The starting design was a 73-residue helical minibinder set against a DNA-binding GntR family transcriptional regulator from Actinomycetes.

Target sequence: MIKWEPKYRYEEVADDLRERIHSGEFPPRTAIPAIPRIMQQYEVGRNTALHAVAVLAEEGLVVIKRSQGTFVVPPEDRPA

Starting binder sequence: SRTERRFRRLAAEQYALLREALAEGRNPPERQRRLSRILDELYEPAEEDSSLVSGLVEAFRSHDEVEAALAAQ

Here is the predicted structure of the unmutated complex.
């Protein structure tokens, strides 16, 4: 039986954004919500929002273009 | 490269500030503000060089670990 363990807020935000990307809410090559919108939508601070996005970028799911937004990587360009 | 050097300078400053917070057992508001700004500024080089994104994630994790350690005192 899996023991319960708490999640940090950034993990919850990253998990939810990942699910929204996989569900097709943000198609490949389109932007996910900007940092201020993420802060508002999830009621989190800037550091938490930035951390969540950085996790998705490390996974290869998004690319960060600070002045233009954060864009969903096409499935064929994601790491295996 | 210029991008990598900028990242390393910011990361070194973060490390020093986190070490100070642990040594003092507290993180006063001015240090908190500088640490928050450093995390925000680390995004710029990570945007230019995706190989730095893992380091960016580590910077956030290190920050969270120190905050947790201070809260446990």
């Amino acid at each position: 039986m899996i023991k319960w363990e708490p999640k940090y807020r950034y993990e919850e935000v990253a998990d939810d954004l990942r699910e929204r990307i996989h569900s097709g809410e943000f198609p490949p090559r389109t932007a996910i919500p900007a940092i201020p919108r993420i802060m508002q939508q999830y009621e989190v601070g800037r550091n938490t929002a930035l951390h969540a996005v950085a996790v998705l970028a490390e996974e290869g799911l998004v690319v960060i273009k600070r002045s233009q937004g954060t864009f969903v990587v096409p499935p064929e360009d994601r790491p295996a | 490269s210029r991008t990598e050097r900028r990242f390393r300078r910011l990361a070194a400053e973060q490390y020093a500030l986190l070490r100070e917070a642990l040594a003092e057992g507290r993180n006063p508001p001015e240090r908190q503000r500088r640490l928050s700004r450093i995390l925000d500024e680390l995004y710029e080089p990570a945007e230019e060089d995706s190989s730095l994104v893992s380091g960016l994630v580590e910077a956030f994790r290190s920050h969270d670990e120190v905050e947790a350690a201070l809260a446990a005192q």

All structures and binding effects here were computed, not measured, and could be mistaken.

The binder met the target with its second and third helices. From helix 2, Ser36 hydrogen-bonded to target Asn47, and Asp40 formed a salt bridge with target Arg46. Binder Tyr43 lay against target Leu50 and Ile64 and hydrogen-bonded to the backbone of Leu50 and Ala54, while binder Glu47 reached target Lys65 and Arg66. From helix 3, Val53, Leu56 and Val57 together covered target Ala54, Ala57 and Glu58. Binder Ser54 hydrogen-bonded to that glutamate, and binder Phe60 rested on target Asn47, Leu50 and His51.

## Round 1: F60Q+D64N

Adding F60Q+D64N to the binder was predicted to make binding far weaker. Binder Phe60 had covered target Asn47, Leu50 and His51, and binder Asp64 had only grazed target Tyr10 and His51. The variant could not be placed reliably on the target. Trading an aromatic ring for a polar amide seemed the likelier cause, but the two edits were not separated. The starting design remained the incumbent.

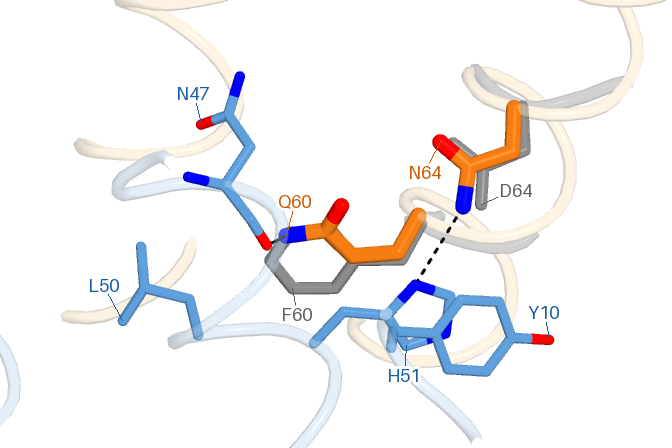
F60Q+D64N beside target Tyr10, Asn47, Leu50 and His51, with old side chains in gray, new ones in orange and target residues in blue. Dashes in these pictures mark polar contacts in a single prediction; the text follows the consensus of the predictions, so the two can differ.

## Round 2: V53I

According to the model, V53I likely had little effect on binding. Isoleucine, one carbon larger than valine, sat against the same target residues, Ala57 and Glu58. Elsewhere, binder Glu47 lost its contact with target Lys65 and its hydrogen bond to the Arg66 backbone, at no evident net cost. The incumbent stayed.

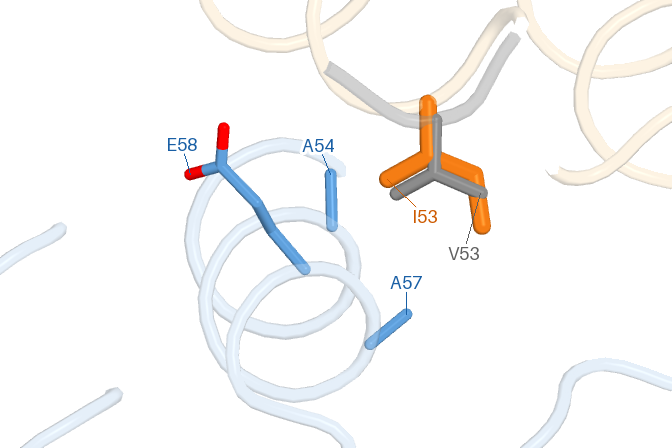
V53I with target Ala54, Ala57 and Glu58.

## Round 3: Y43I

The Y43I variant's predicted affinity for the target was roughly maintained. Isoleucine kept the contact with target Leu50, exchanged Ile64 for Arg66, and gave up tyrosine's hydrogen bonds to the target backbone. This suggested that those bonds were dispensable when a sizeable hydrophobic side chain still covered Leu50. The edit was not kept.

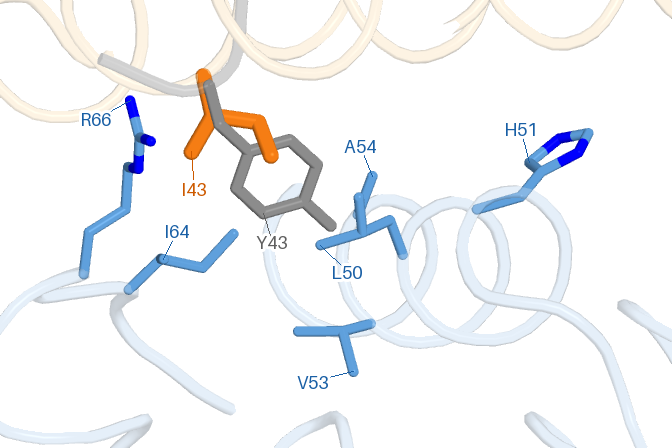
Y43I with target Leu50, His51, Val53, Ala54, Ile64 and Arg66.

## Round 4: L39N+F60T

With L39N+F60T, the binder was predicted to hold the target far less avidly. No dependable bound arrangement emerged. Binder Leu39, in helix 2, had merely brushed target Asn47, whereas binder Phe60 had spanned Asn47, Leu50 and His51. A second steep decline without the ring pointed toward Phe60, although asparagine at position 39 could also have unsettled the binder's helix. Both edits were dropped.

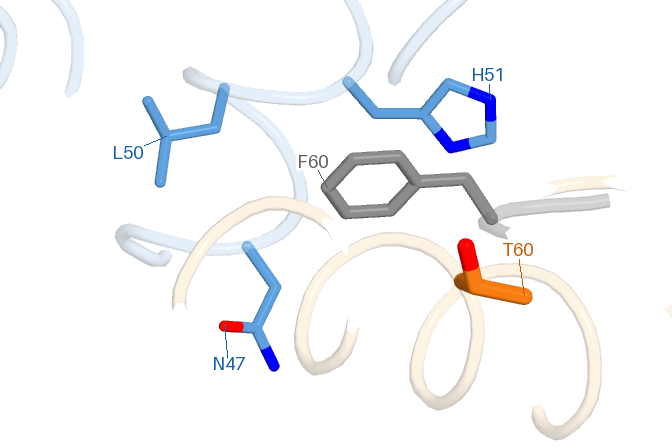
F60T with target Asn47, Leu50 and His51.

## Round 5: D40E+V53I

D40E+V53I in the binder was expected to raise affinity for the target. Glu40 preserved the salt bridge to target Arg46, and Ile53 still lay on target Ala57 and Glu58. Since V53I alone had been neutral, the gain appeared to come from D40E, by itself or in combination. Glutamate's extra methylene may have let it reach the arginine more comfortably, and it also suits a helix better than aspartate. The variant became the incumbent, carrying both edits.

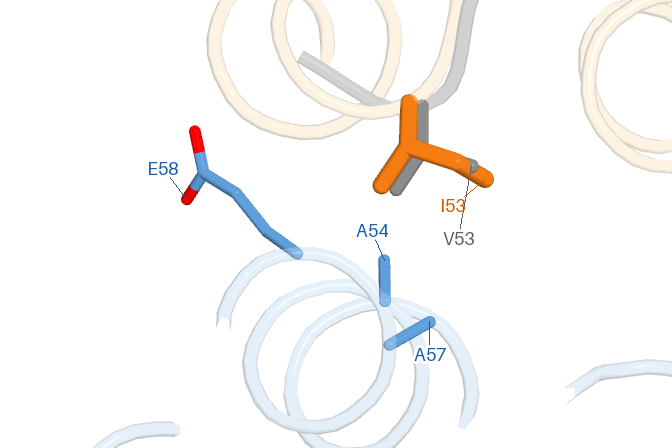
The V53I edit of the pair, with target Ala54, Ala57 and Glu58.

## Round 6: V57I+D64Y

Against this target, V57I+D64Y was computed to be unfavorable. Ile57 touched target Ala54, Val55 and Glu58, as valine did in the incumbent. Tyr64 retained the hydrogen bond that Asp64 now made to target His51, and also leaned on His51 and Tyr10. Binder Ser36, Glu40 and Glu48 picked up contacts too. The richer interface did not explain the decline, and neither edit could be singled out. The incumbent was retained.

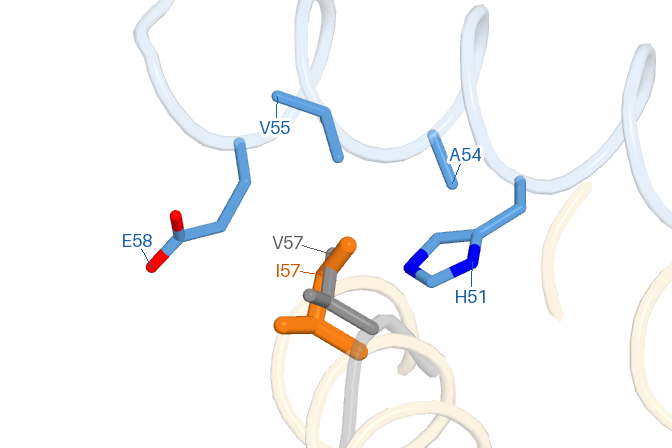
V57I with target His51, Ala54, Val55 and Glu58.

## Round 7: Y43T

Adding Y43T was predicted to weaken binding. The incumbent's Tyr43 rested on target Leu50 and Ile64, but threonine left both and met only target Arg66. Compared with the isoleucine tolerated earlier, threonine was probably too small and polar to cover this hydrophobic patch. Tyr43 stayed.

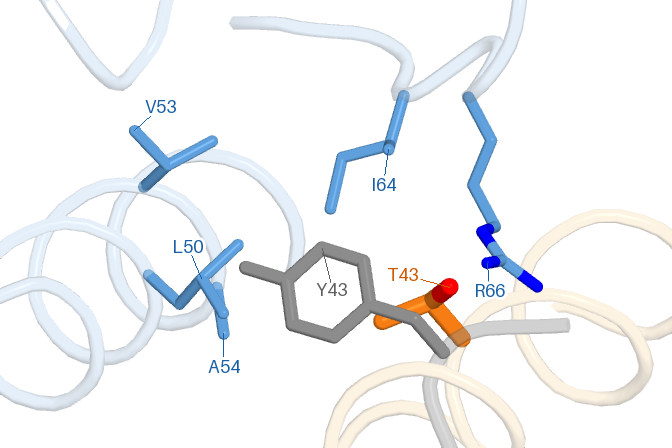
Y43T with target Leu50, Val53, Ala54, Ile64 and Arg66.

## Round 8: S36Y

By the model's account, S36Y likely diminished binding severely. Binder Ser36 had hydrogen-bonded to target Asn47, and with tyrosine there the binder found no convincing position on the target. A bulky ring may not have fitted where the two proteins came close, though there were no reliable new contacts to confirm this. The edit was discarded.

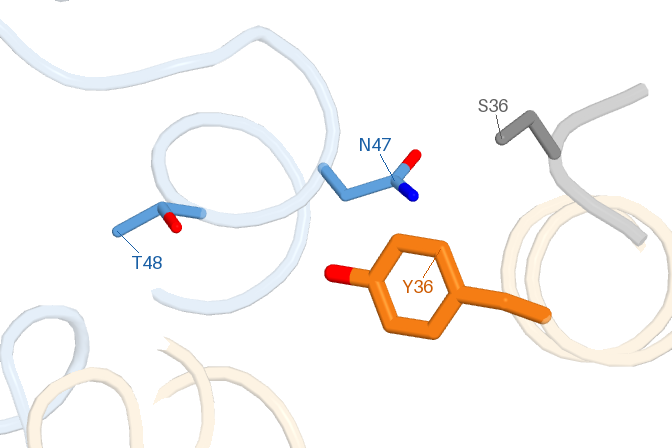
S36Y laid onto the earlier design's pose, with target Asn47 and Thr48.

## Round 9: V57T

The V57T variant's computed affinity held about level. Threonine, shaped like valine but with a hydroxyl in place of one methyl, stayed on target Ala54 and Glu58, lost Val55 and gained a hydrogen bond to Glu58. Binder Glu40 also came against target Leu50. The new interactions may have offset the lost hydrophobic contact. The incumbent kept Val57.

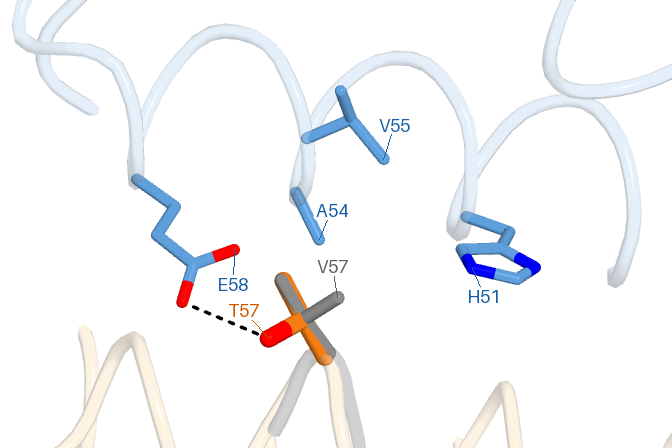
V57T with target His51, Ala54, Val55 and Glu58.

## Round 10: P45L

With P45L, the modelled binder held the target more avidly. Neither proline nor leucine made lasting contact with the target, so the contacts offered no explanation. Position 45 lay in helix 2, however, and proline lacks the backbone NH needed for a helical hydrogen bond. Leucine plausibly steadied the stretch that presented binder Tyr43 and Glu47. P45L joined the incumbent.

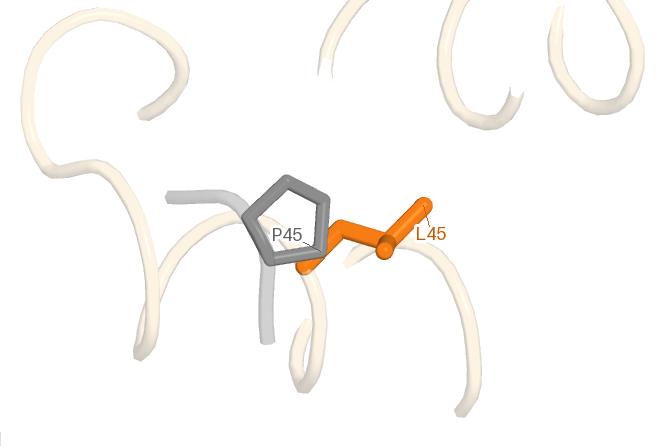
P45L in binder helix 2, with no target residue close enough to be drawn.

## Round 11: S36T

S36T in the binder was expected to leave affinity essentially intact. Threonine lost serine's hydrogen bond and only skimmed target Asn47, while binder Leu39 settled against that residue. The site apparently had room for an extra methyl group, in contrast to a tyrosine ring. The incumbent was unchanged.

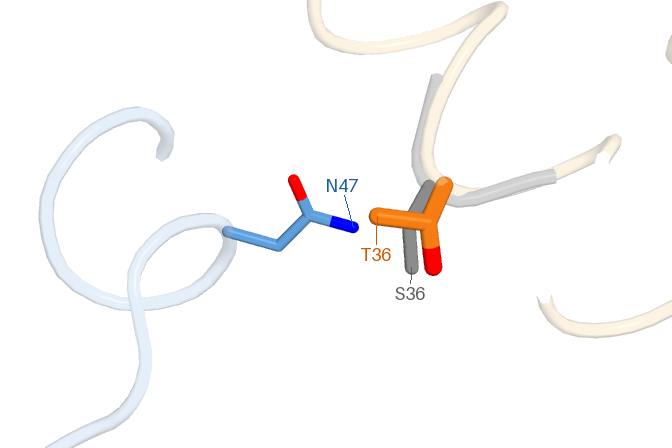
S36T with target Asn47.

## Round 12: Y43M+E65I

The prediction for Y43M+E65I was strongly unfavorable. Met43 reached target Leu50 and Ile64, as tyrosine had. In helix 3, binder Glu65 had made glancing contact with target Tyr8, and Ile65 had no regular partner. These small differences did not account for so large a drop. Methionine's flexibility or the loss of a charged surface residue might have mattered, but neither edit was tested alone. Neither was kept.

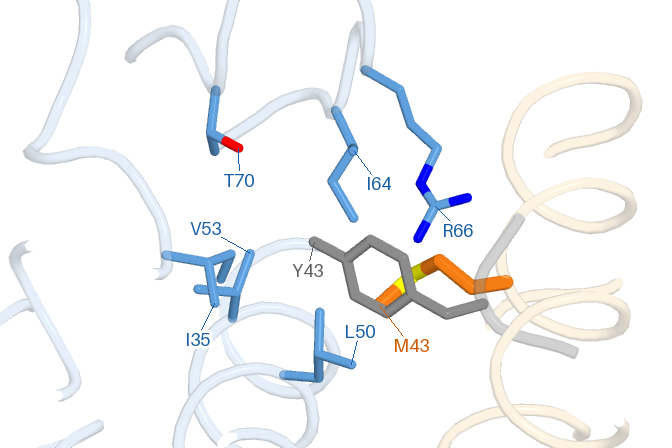
Y43M with target Ile35, Leu50, Val53, Ile64, Arg66 and Thr70.

## Round 13: E47A

Adding E47A to the binder was predicted to tighten binding. Alanine sat against target Ile64 and Arg66, the same partners glutamate had in the incumbent. A small nonpolar side chain may have suited Ile64 better than a charged one, and alanine also favors helix formation. The nearby arginine evidently did not require an acid at this position. E47A was carried forward.

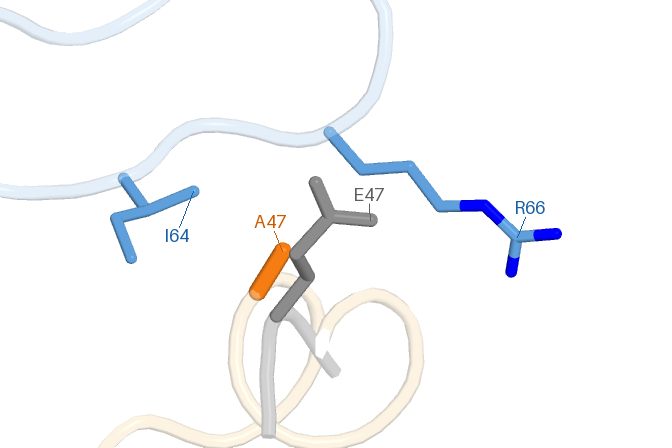
E47A with target Ile64 and Arg66.

## Round 14: Y43V+V57I

The model indicated that Y43V+V57I likely diminished binding greatly. Binder Tyr43 had by now been covering target Leu50, Val53 and Ile64, and valine reached only Leu50. Binder Ile57 kept target Ala54, Val55 and Glu58. Elsewhere, binder Ala47 parted from target Arg66, and binder Ser54 lost its hydrogen bond to target Glu58. Reduced coverage at position 43 was a plausible cause, but V57I had now appeared in two unfavorable pairs and could have contributed. The incumbent stood.

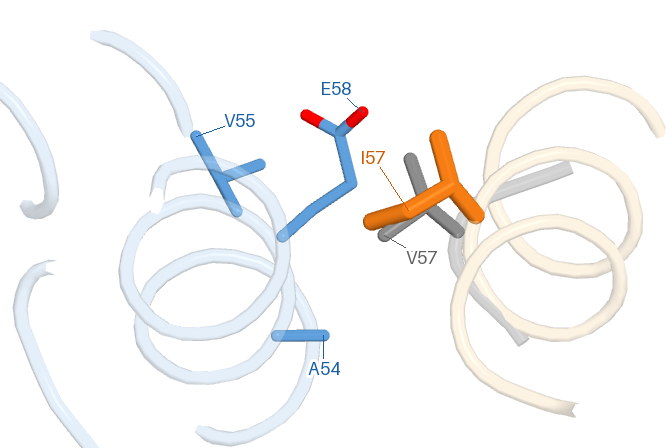
V57I with target Ala54, Val55 and Glu58.

## Round 15: G55A

The G55A variant's modelled affinity was about the same as the incumbent's. This helix 3 position had no consistent contact with the target before or after. Alanine usually stabilizes a helix relative to glycine, but no benefit showed here, and the edit was left out.

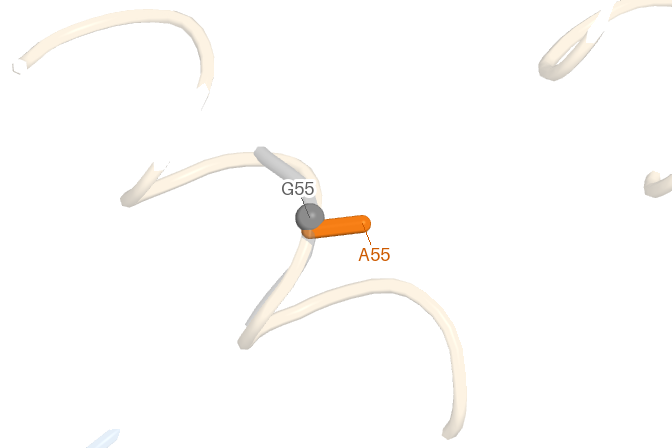
G55A in binder helix 3, with no target residue near enough to be drawn.

## Round 16: S36A

With S36A, the binder was predicted to bind much as before. Alanine could not form serine's hydrogen bond and only grazed target Asn47. Taken with the threonine and tyrosine variants, this suggested that small size mattered more at position 36 than the bond did. Ser36 was retained.

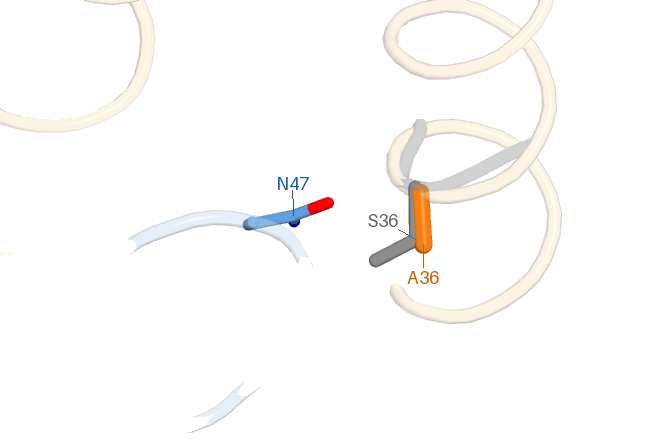
S36A with target Asn47.

## The final design

The best design was the incumbent from round 13, carrying D40E+P45L+E47A+V53I. It was predicted to bind far better than the starting design, and its interface was modelled with confidence.

Final binder sequence: SRTERRFRRLAAEQYALLREALAEGRNPPERQRRLSRILEELYELAAEDSSLISGLVEAFRSHDEVEAALAAQ

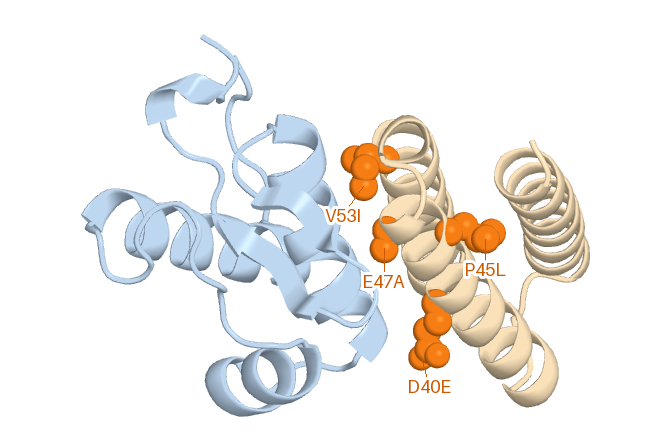
The whole final complex, with the target in pale blue, the binder in pale orange and the side chains that differ from the start as orange spheres.

The predictions favored a hydrophobic center laid along the target helix that ran from Arg46 to Glu58. Binder Tyr43 covered target Leu50, Val53 and Ile64, and binder Phe60 covered target Asn47, Leu50, His51 and Ala54. Position 43 seemed to need a substantial, fairly rigid hydrophobic side chain, with isoleucine an acceptable substitute in the starting design. Position 60 appeared to want its ring, although it was only ever changed alongside another residue. Binder Ile53, Leu56 and Val57 extended the cover over target Ala54, Val55, Ala57 and Glu58, with threonine also tolerated at binder position 57.

Around that center, the favored design met the target's arginines with acids, pairing Glu40 with target Arg46, and Glu44 and Glu48 with target Arg66. Binder Ser54 and Asp64 hydrogen-bonded to target Glu58 and His51, respectively. The predictions also favored a small residue at binder position 36, alanine over glutamate at 47, and leucine over proline at 45, away from the interface. They argued against a bulky ring at 36 and a small polar residue at 43 and, less certainly, against polar replacements for Phe60 or isoleucine at 57.